Interviewer: The target is a DUF2695 domain-containing protein from Nocardioides: MSETSVALEAERYLQAVVEAEPQEGECLVCFVTRMVEEHGCDTTYLWARRFRDLRSPTATGLEKRYWERLITCDCLIGHAHRLVQELMVRDVHTDELEPPLHQPSCAGVRRTSTQACANWERVRRA

The starting binder is a nanobody, numbered sequentially along its chain: QVQLQESGGGLVQAGGSLRLSCAASGSNVRLNIMGWYRQAPGKQRELVAVIYKGNPQYADSVKGRFTISRDNAKNTVYLQMDSLRPEDTAVYYCNAVSVELDFPQYWGQGTQVTVSS

What is the site like?

Designer: The target offers helical residues W67, E68, R69, C75, L76, H79 and A80, strand residue R82, and loop residues T43, L70, I71, T72, C73, V123, R125 and A126. All structures and effects here come from computer prediction, not measurement. The starting binder, our first parent, has no reliable pose.

Interviewer: Binder residue Y52, in CDR2, has no established contacts yet. Will Y52E let the binder engage the target more strongly?

Designer: No, less strongly, by prediction. Neither version docks convincingly, so contacts cannot explain it.

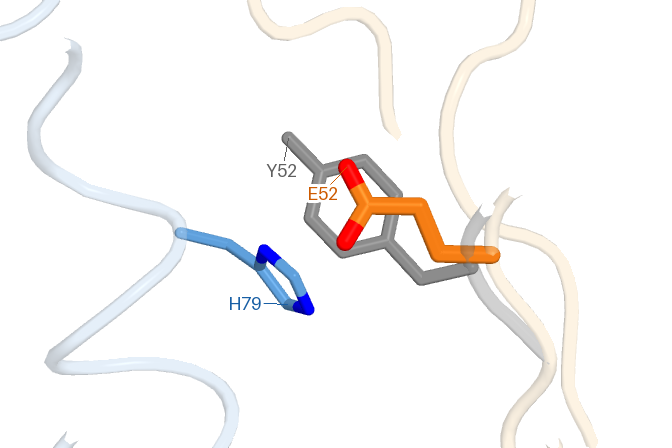
Y52E near target H79, with the old binder overlaid on the new pose, the old side chain gray, the new orange and target residues blue. Here and below, any dashes link polar atoms that lie close in one sampled model; the text counts only contacts that most of the models share.

Interviewer: Q57, also in CDR2, has no known partner either. How does binding shift, if at all, with Q57E?

Designer: It shifts downward in the model. The pose stays uncertain, leaving the cause open.

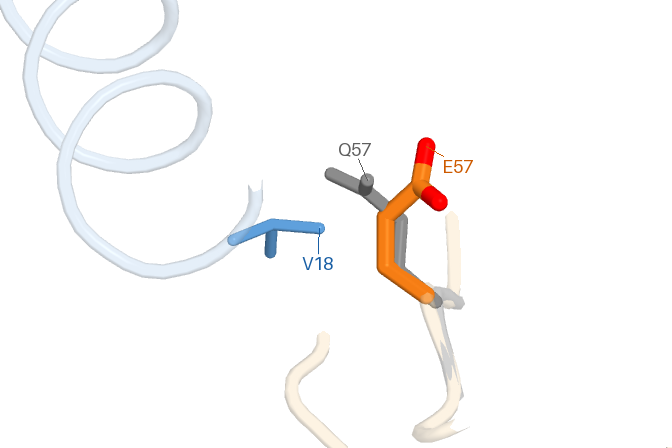
Q57E near target V18, with the old binder overlaid on the new pose.

Interviewer: In CDR3, Q105 is likewise unplaced. Does Q105Y hurt binding?

Designer: No, it is predicted to help, and this becomes the parent. A credible pose appears, with Y105 lying against target R69, L70 and R125 and hydrogen-bonding to R69's backbone. Tyrosine probably suits this patch by combining a broad ring with hydrogen bonding.

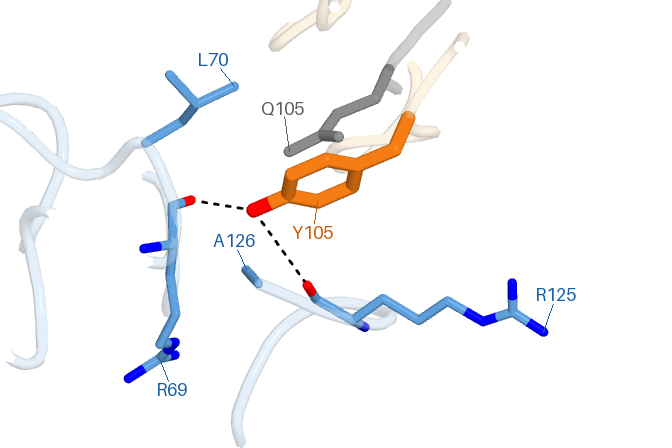
Q105Y with target R69, L70, R125 and A126.

Interviewer: Y105W replaces that tyrosine, with its three partners. Is it affinity-enhancing, affinity-reducing or neutral?

Designer: Affinity-reducing, as modelled. Tryptophan still meets R69 and L70 but loses R125 and the hydrogen bond, so a larger ring seems a poorer fit.

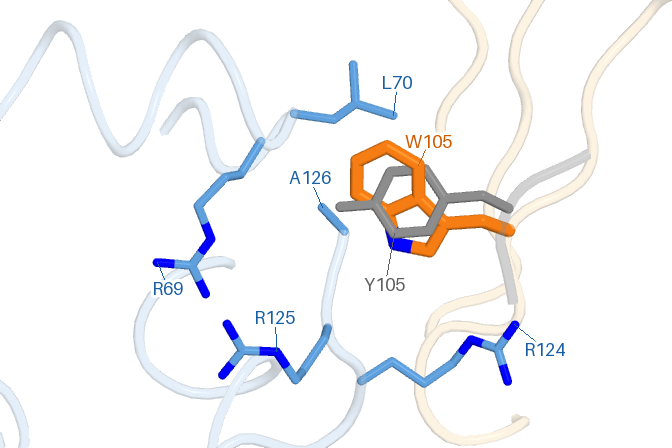
Y105W with target R69, L70, R124, R125 and A126.

Interviewer: V50I+Y105N changes the same tyrosine and a CDR2 valine resting on target W67, L70 and T72. How does it look?

Designer: Poor: predicted binding deteriorates sharply, and the pose becomes unreliable. Isoleucine may crowd its space, or asparagine may cover too little surface; the two cannot be separated.

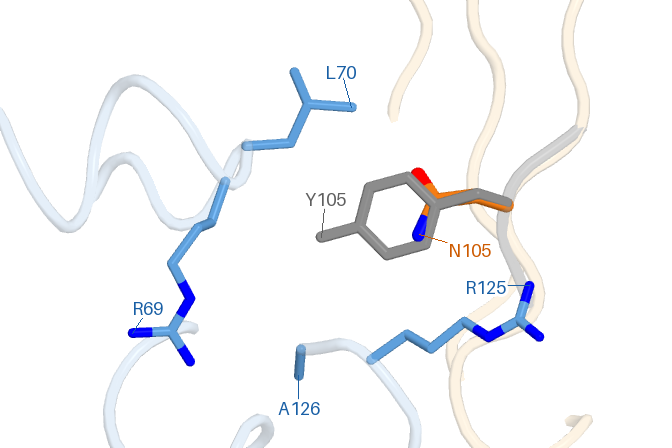
Y105N, overlaid on the parent's pose, with target R69, L70, R125 and A126.

Interviewer: K53, in CDR2, only grazes target C75. Your verdict on K53G: tighter, looser or the same?

Designer: Looser, computationally, with no dependable pose. So faint a contact hardly explains that; perhaps glycine makes the loop too flexible.

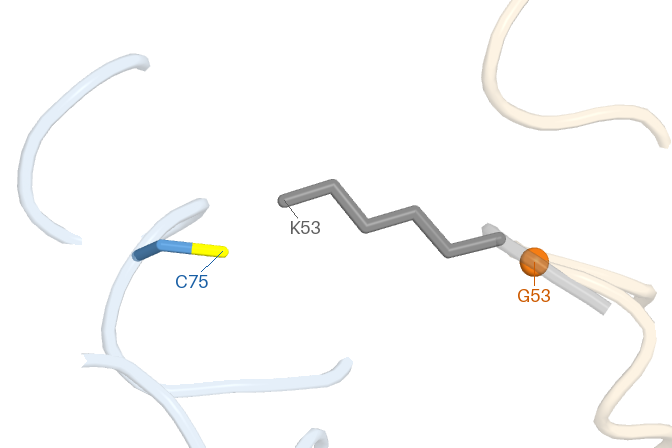
K53G with target C75.

Interviewer: I33, in CDR1, sits against target L76. Will I33Y strengthen engagement?

Designer: No, the model has it much weaker and cannot place the binder confidently. A compact aliphatic side chain complements leucine, and tyrosine is probably too bulky here.

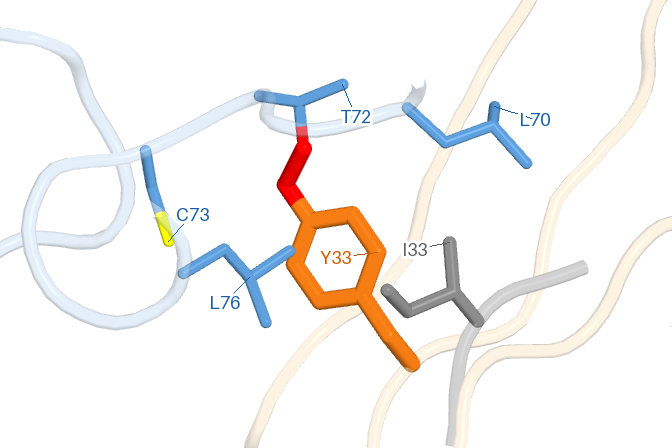
I33Y with target L70, T72, C73 and L76.

Interviewer: Y52 now covers target C73, C75 and L76, while its CDR2 neighbour Y58 brushes W67. How does binding shift with Y52K+Y58R?

Designer: Steeply downward in the prediction, with no settled pose. Removing a ring from a hydrophobic patch could be responsible, as could adding positive charges near an arginine-bearing site.

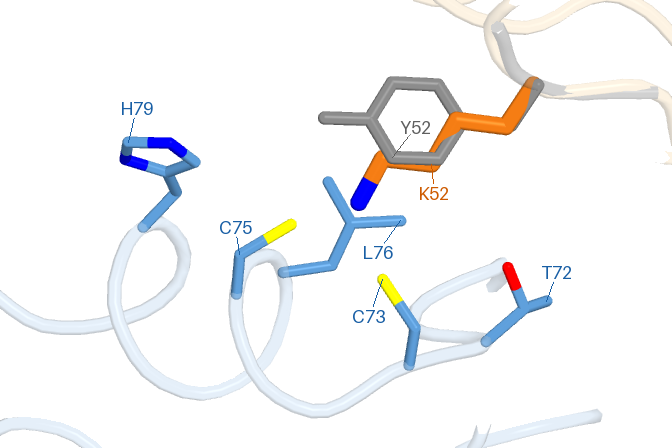
Y52K, overlaid on the parent's pose, with target T72, C73, C75, L76 and H79.

Interviewer: D102, in CDR3, forms a salt bridge with target R82 and touches V123. Does D102L hurt?

Designer: Yes, it badly hurts predicted binding, and the docking becomes uncertain. Leucine is similar in size but cannot pair with arginine, which suggests the charge is an anchor.

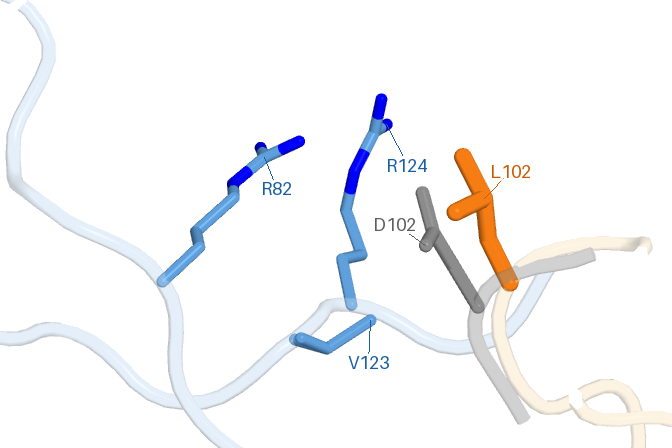
D102L with target R82, V123 and R124.

Interviewer: Q57 contacts target W67 and hydrogen-bonds to T72's backbone. F103, in CDR3, nestles among L76, H79, A80 and V123. How would you categorise Q57S+F103W?

Designer: Affinity-enhancing in the model, and both edits carry forward. S57 keeps W67 but drops the hydrogen bond. W103 retains phenylalanine's partners, adds L70 and I71, and hydrogen-bonds to H79's backbone. The larger ring plausibly fills this mostly hydrophobic pocket better, though this round cannot apportion credit.

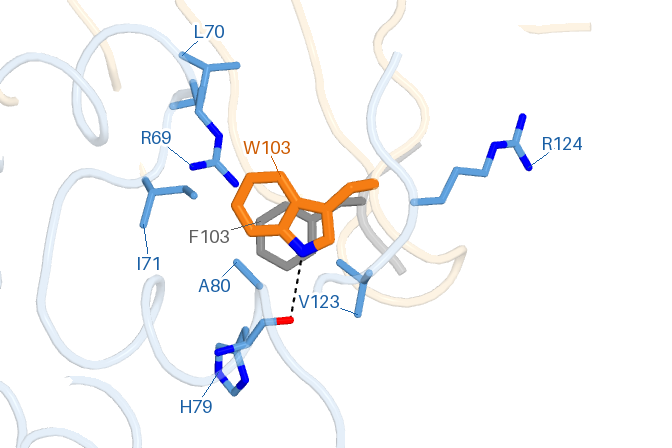
F103W with target R69, L70, I71, H79, A80, V123 and R124.

Interviewer: Y58 still only brushes target W67. How does Y58D look?

Designer: Promising: predicted binding improves greatly, giving a new parent. D58 itself hardly touches W67, but the interface adjusts. Binder N55 gains a hydrogen bond to target T43's backbone, and W103 reaches R125 and A126 while leaving H79. Y105 loses its bond to R69. Negative charge may suit the site's arginines, but no direct contact explains the gain.

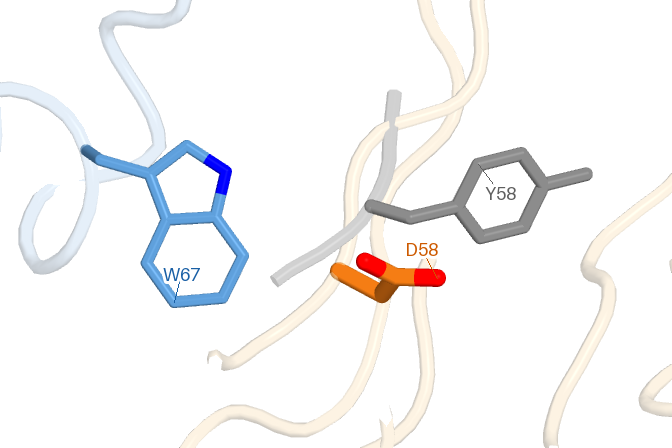
Y58D with target W67.

Interviewer: Y105 now lies against target L70 and R125, hydrogen-bonding to R125's backbone. What is the verdict on Y105R?

Designer: Looser, by prediction. Arginine hydrogen-bonds to the backbones of R69 and R125 but gives up the packing. With the tryptophan result, that suggests this position needs both kinds of contact.

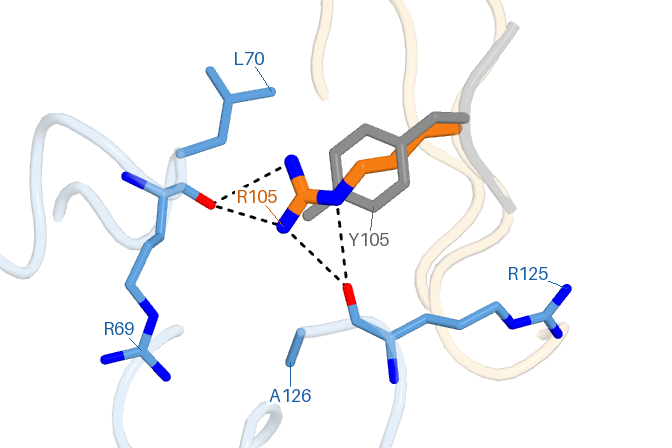
Y105R with target R69, L70, R125 and A126.

Interviewer: S57 now both touches and hydrogen-bonds to target W67. Will S57R make the binder engage more strongly?

Designer: No, less strongly, as computed. R57 stays against W67 and bonds to the backbones of T43 and T72. Binder framework residues Y37 and L47 gain hydrogen bonds too, but N55 and Y105 lose theirs to the target backbone. The long side chain may shift the binder, so that new bonds come at the cost of better ones.

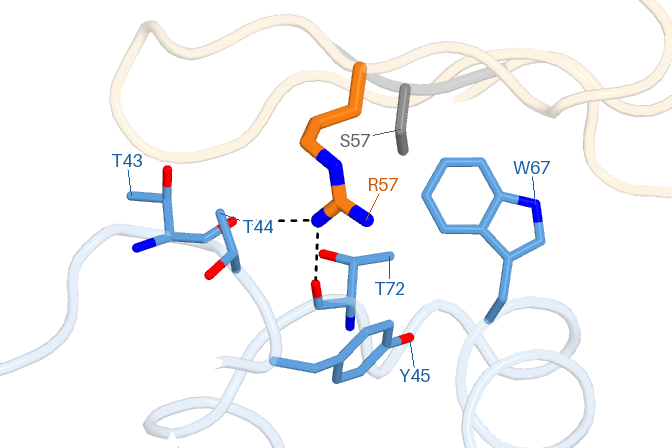
S57R with target T43, T44, Y45, W67 and T72.

Interviewer: N55, in CDR2, rests on target T43 and hydrogen-bonds to its side chain and backbone. Which way does N55D shift binding?

Designer: Far downward in the model. D55 keeps the side-chain bond but loses the backbone one, while S57's bond to W67 and W103's contacts with R125 and A126 also go. Asparagine's amide can donate a hydrogen bond and aspartate cannot, which may be decisive.

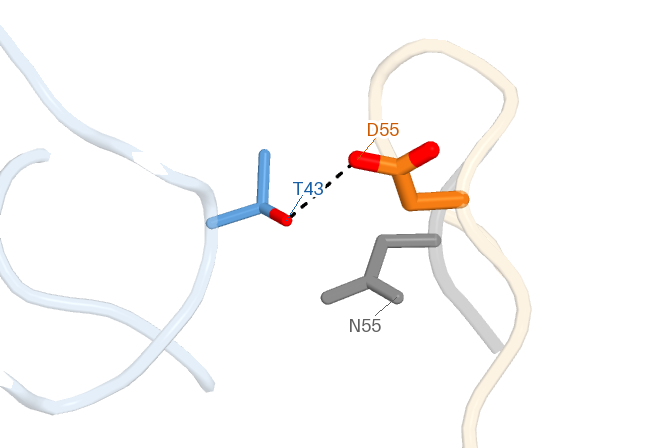
N55D with target T43.

Interviewer: S57R+D58Y changes the serine bonded to target W67 and the aspartate grazing it. Does that hurt?

Designer: Yes, it severely hurts predicted binding. R57 contacts W67 and bonds to T72's backbone, and Y58 skims W67. N55 loses both bonds to T43, and binder A59 leaves W67. The drop exceeds that of S57R alone, supporting the value of aspartate at 58.

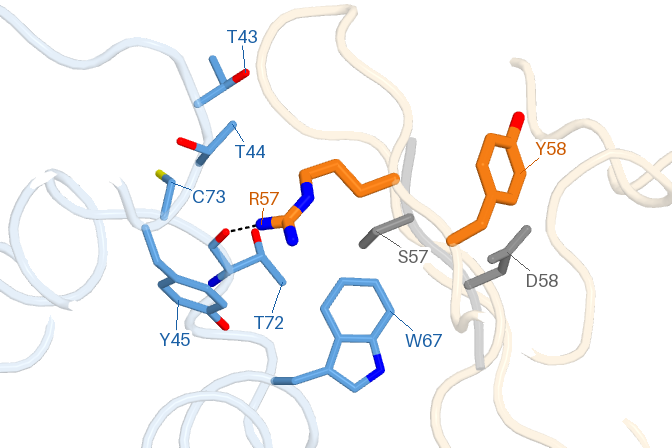
S57R+D58Y with target T43, T44, Y45, W67, T72 and C73.

Interviewer: W103 touches target I71, L76, A80, V123, R125 and A126. Which category does W103F fall into?

Designer: Strongly affinity-reducing, by prediction. Phenylalanine reaches only H79 and A80, and binder I33 loses target L70. This isolates tryptophan's contribution in the present parent: its double ring apparently spans the gap between the helical residues and the target's tail.

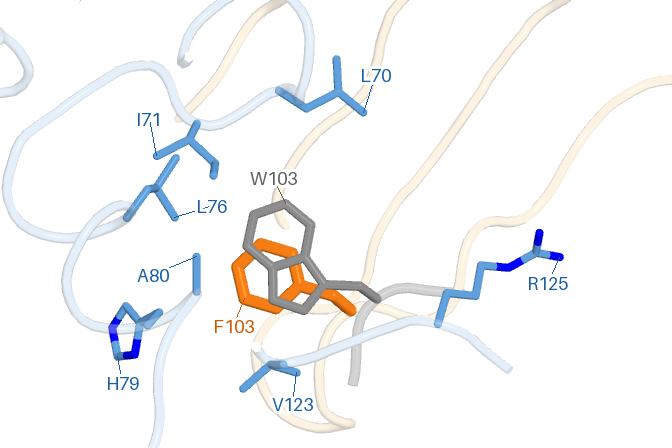
W103F with target L70, I71, L76, H79, A80, V123 and R125.

Interviewer: D102 pairs with target R82 and touches V123, while Y105 holds L70 and R125. How does D102P+Y105R look?

Designer: Poor, with a large predicted loss and no trustworthy pose. Y105R alone costs less, so proline probably adds damage by removing the salt bridge or constraining the loop.

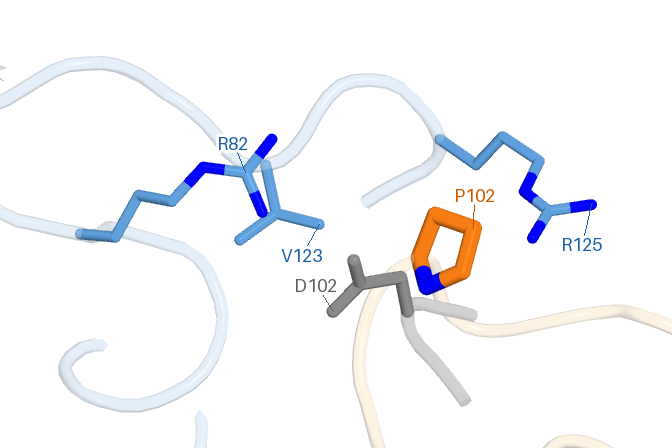
D102P, overlaid on the parent's pose, with target R82, V123 and R125.

Interviewer: D58 has just its faint contact with target W67. Is D58E tighter, looser or the same?

Designer: About the same in the model, so the parent stays. Glutamate also just grazes W67, suggesting that charge matters more here than exact length.

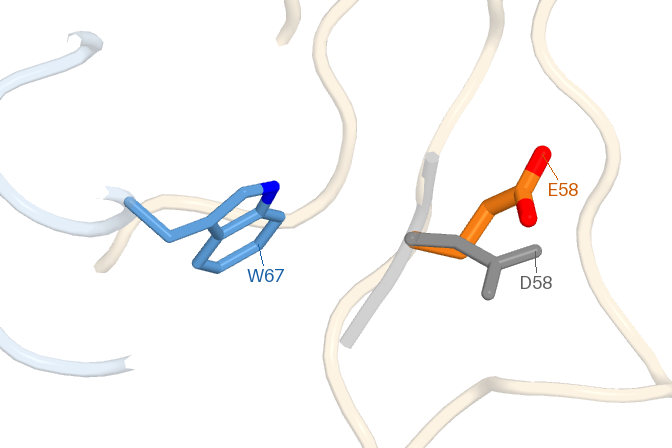
D58E with target W67.

Interviewer: Which design comes out best overall?

Designer: The one carrying Q57S+Y58D+F103W+Q105Y, with a confidently modelled interface and far better predicted binding than the start: QVQLQESGGGLVQAGGSLRLSCAASGSNVRLNIMGWYRQAPGKQRELVAVIYKGNPSDADSVKGRFTISRDNAKNTVYLQMDSLRPEDTAVYYCNAVSVELDWPYYWGQGTQVTVSS

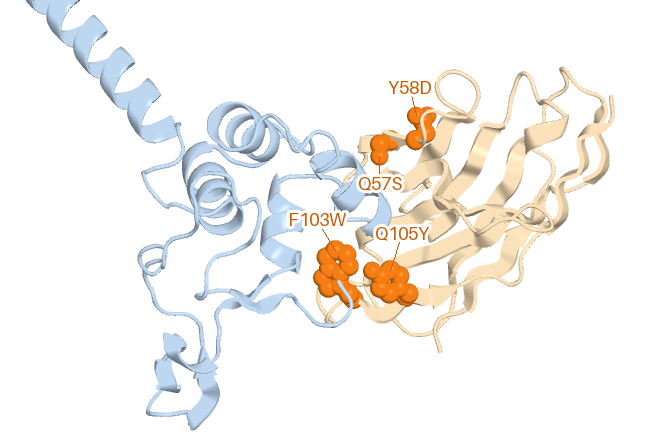
The final complex, with the target pale blue, the binder pale orange and side chains that differ from the start as orange spheres.

Interviewer: What does this target want from a binder?

Designer: In CDR3, the predictions favor tryptophan at 103 to fill the pocket around target I71, L76, A80 and V123, aspartate at 102 to pair with R82, and tyrosine at 105 to pack and hydrogen-bond at R125. In CDR2, they favor asparagine at 55 for T43, serine over arginine at 57 beside W67, and an acidic residue at 58. Binder I33, L47, V50 and Y52 cover the largely hydrophobic stretch from target W67 to L76, though only I33 is tested alone in a reliable pose.

They disfavor a bulky ring at 33, glycine at 53, a smaller ring at 103, losing the charge at 102, and trading Y105's packing for extra hydrogen bonds. Negative charge is no general remedy either: it is predicted to help at 58 and to do considerable harm at 55.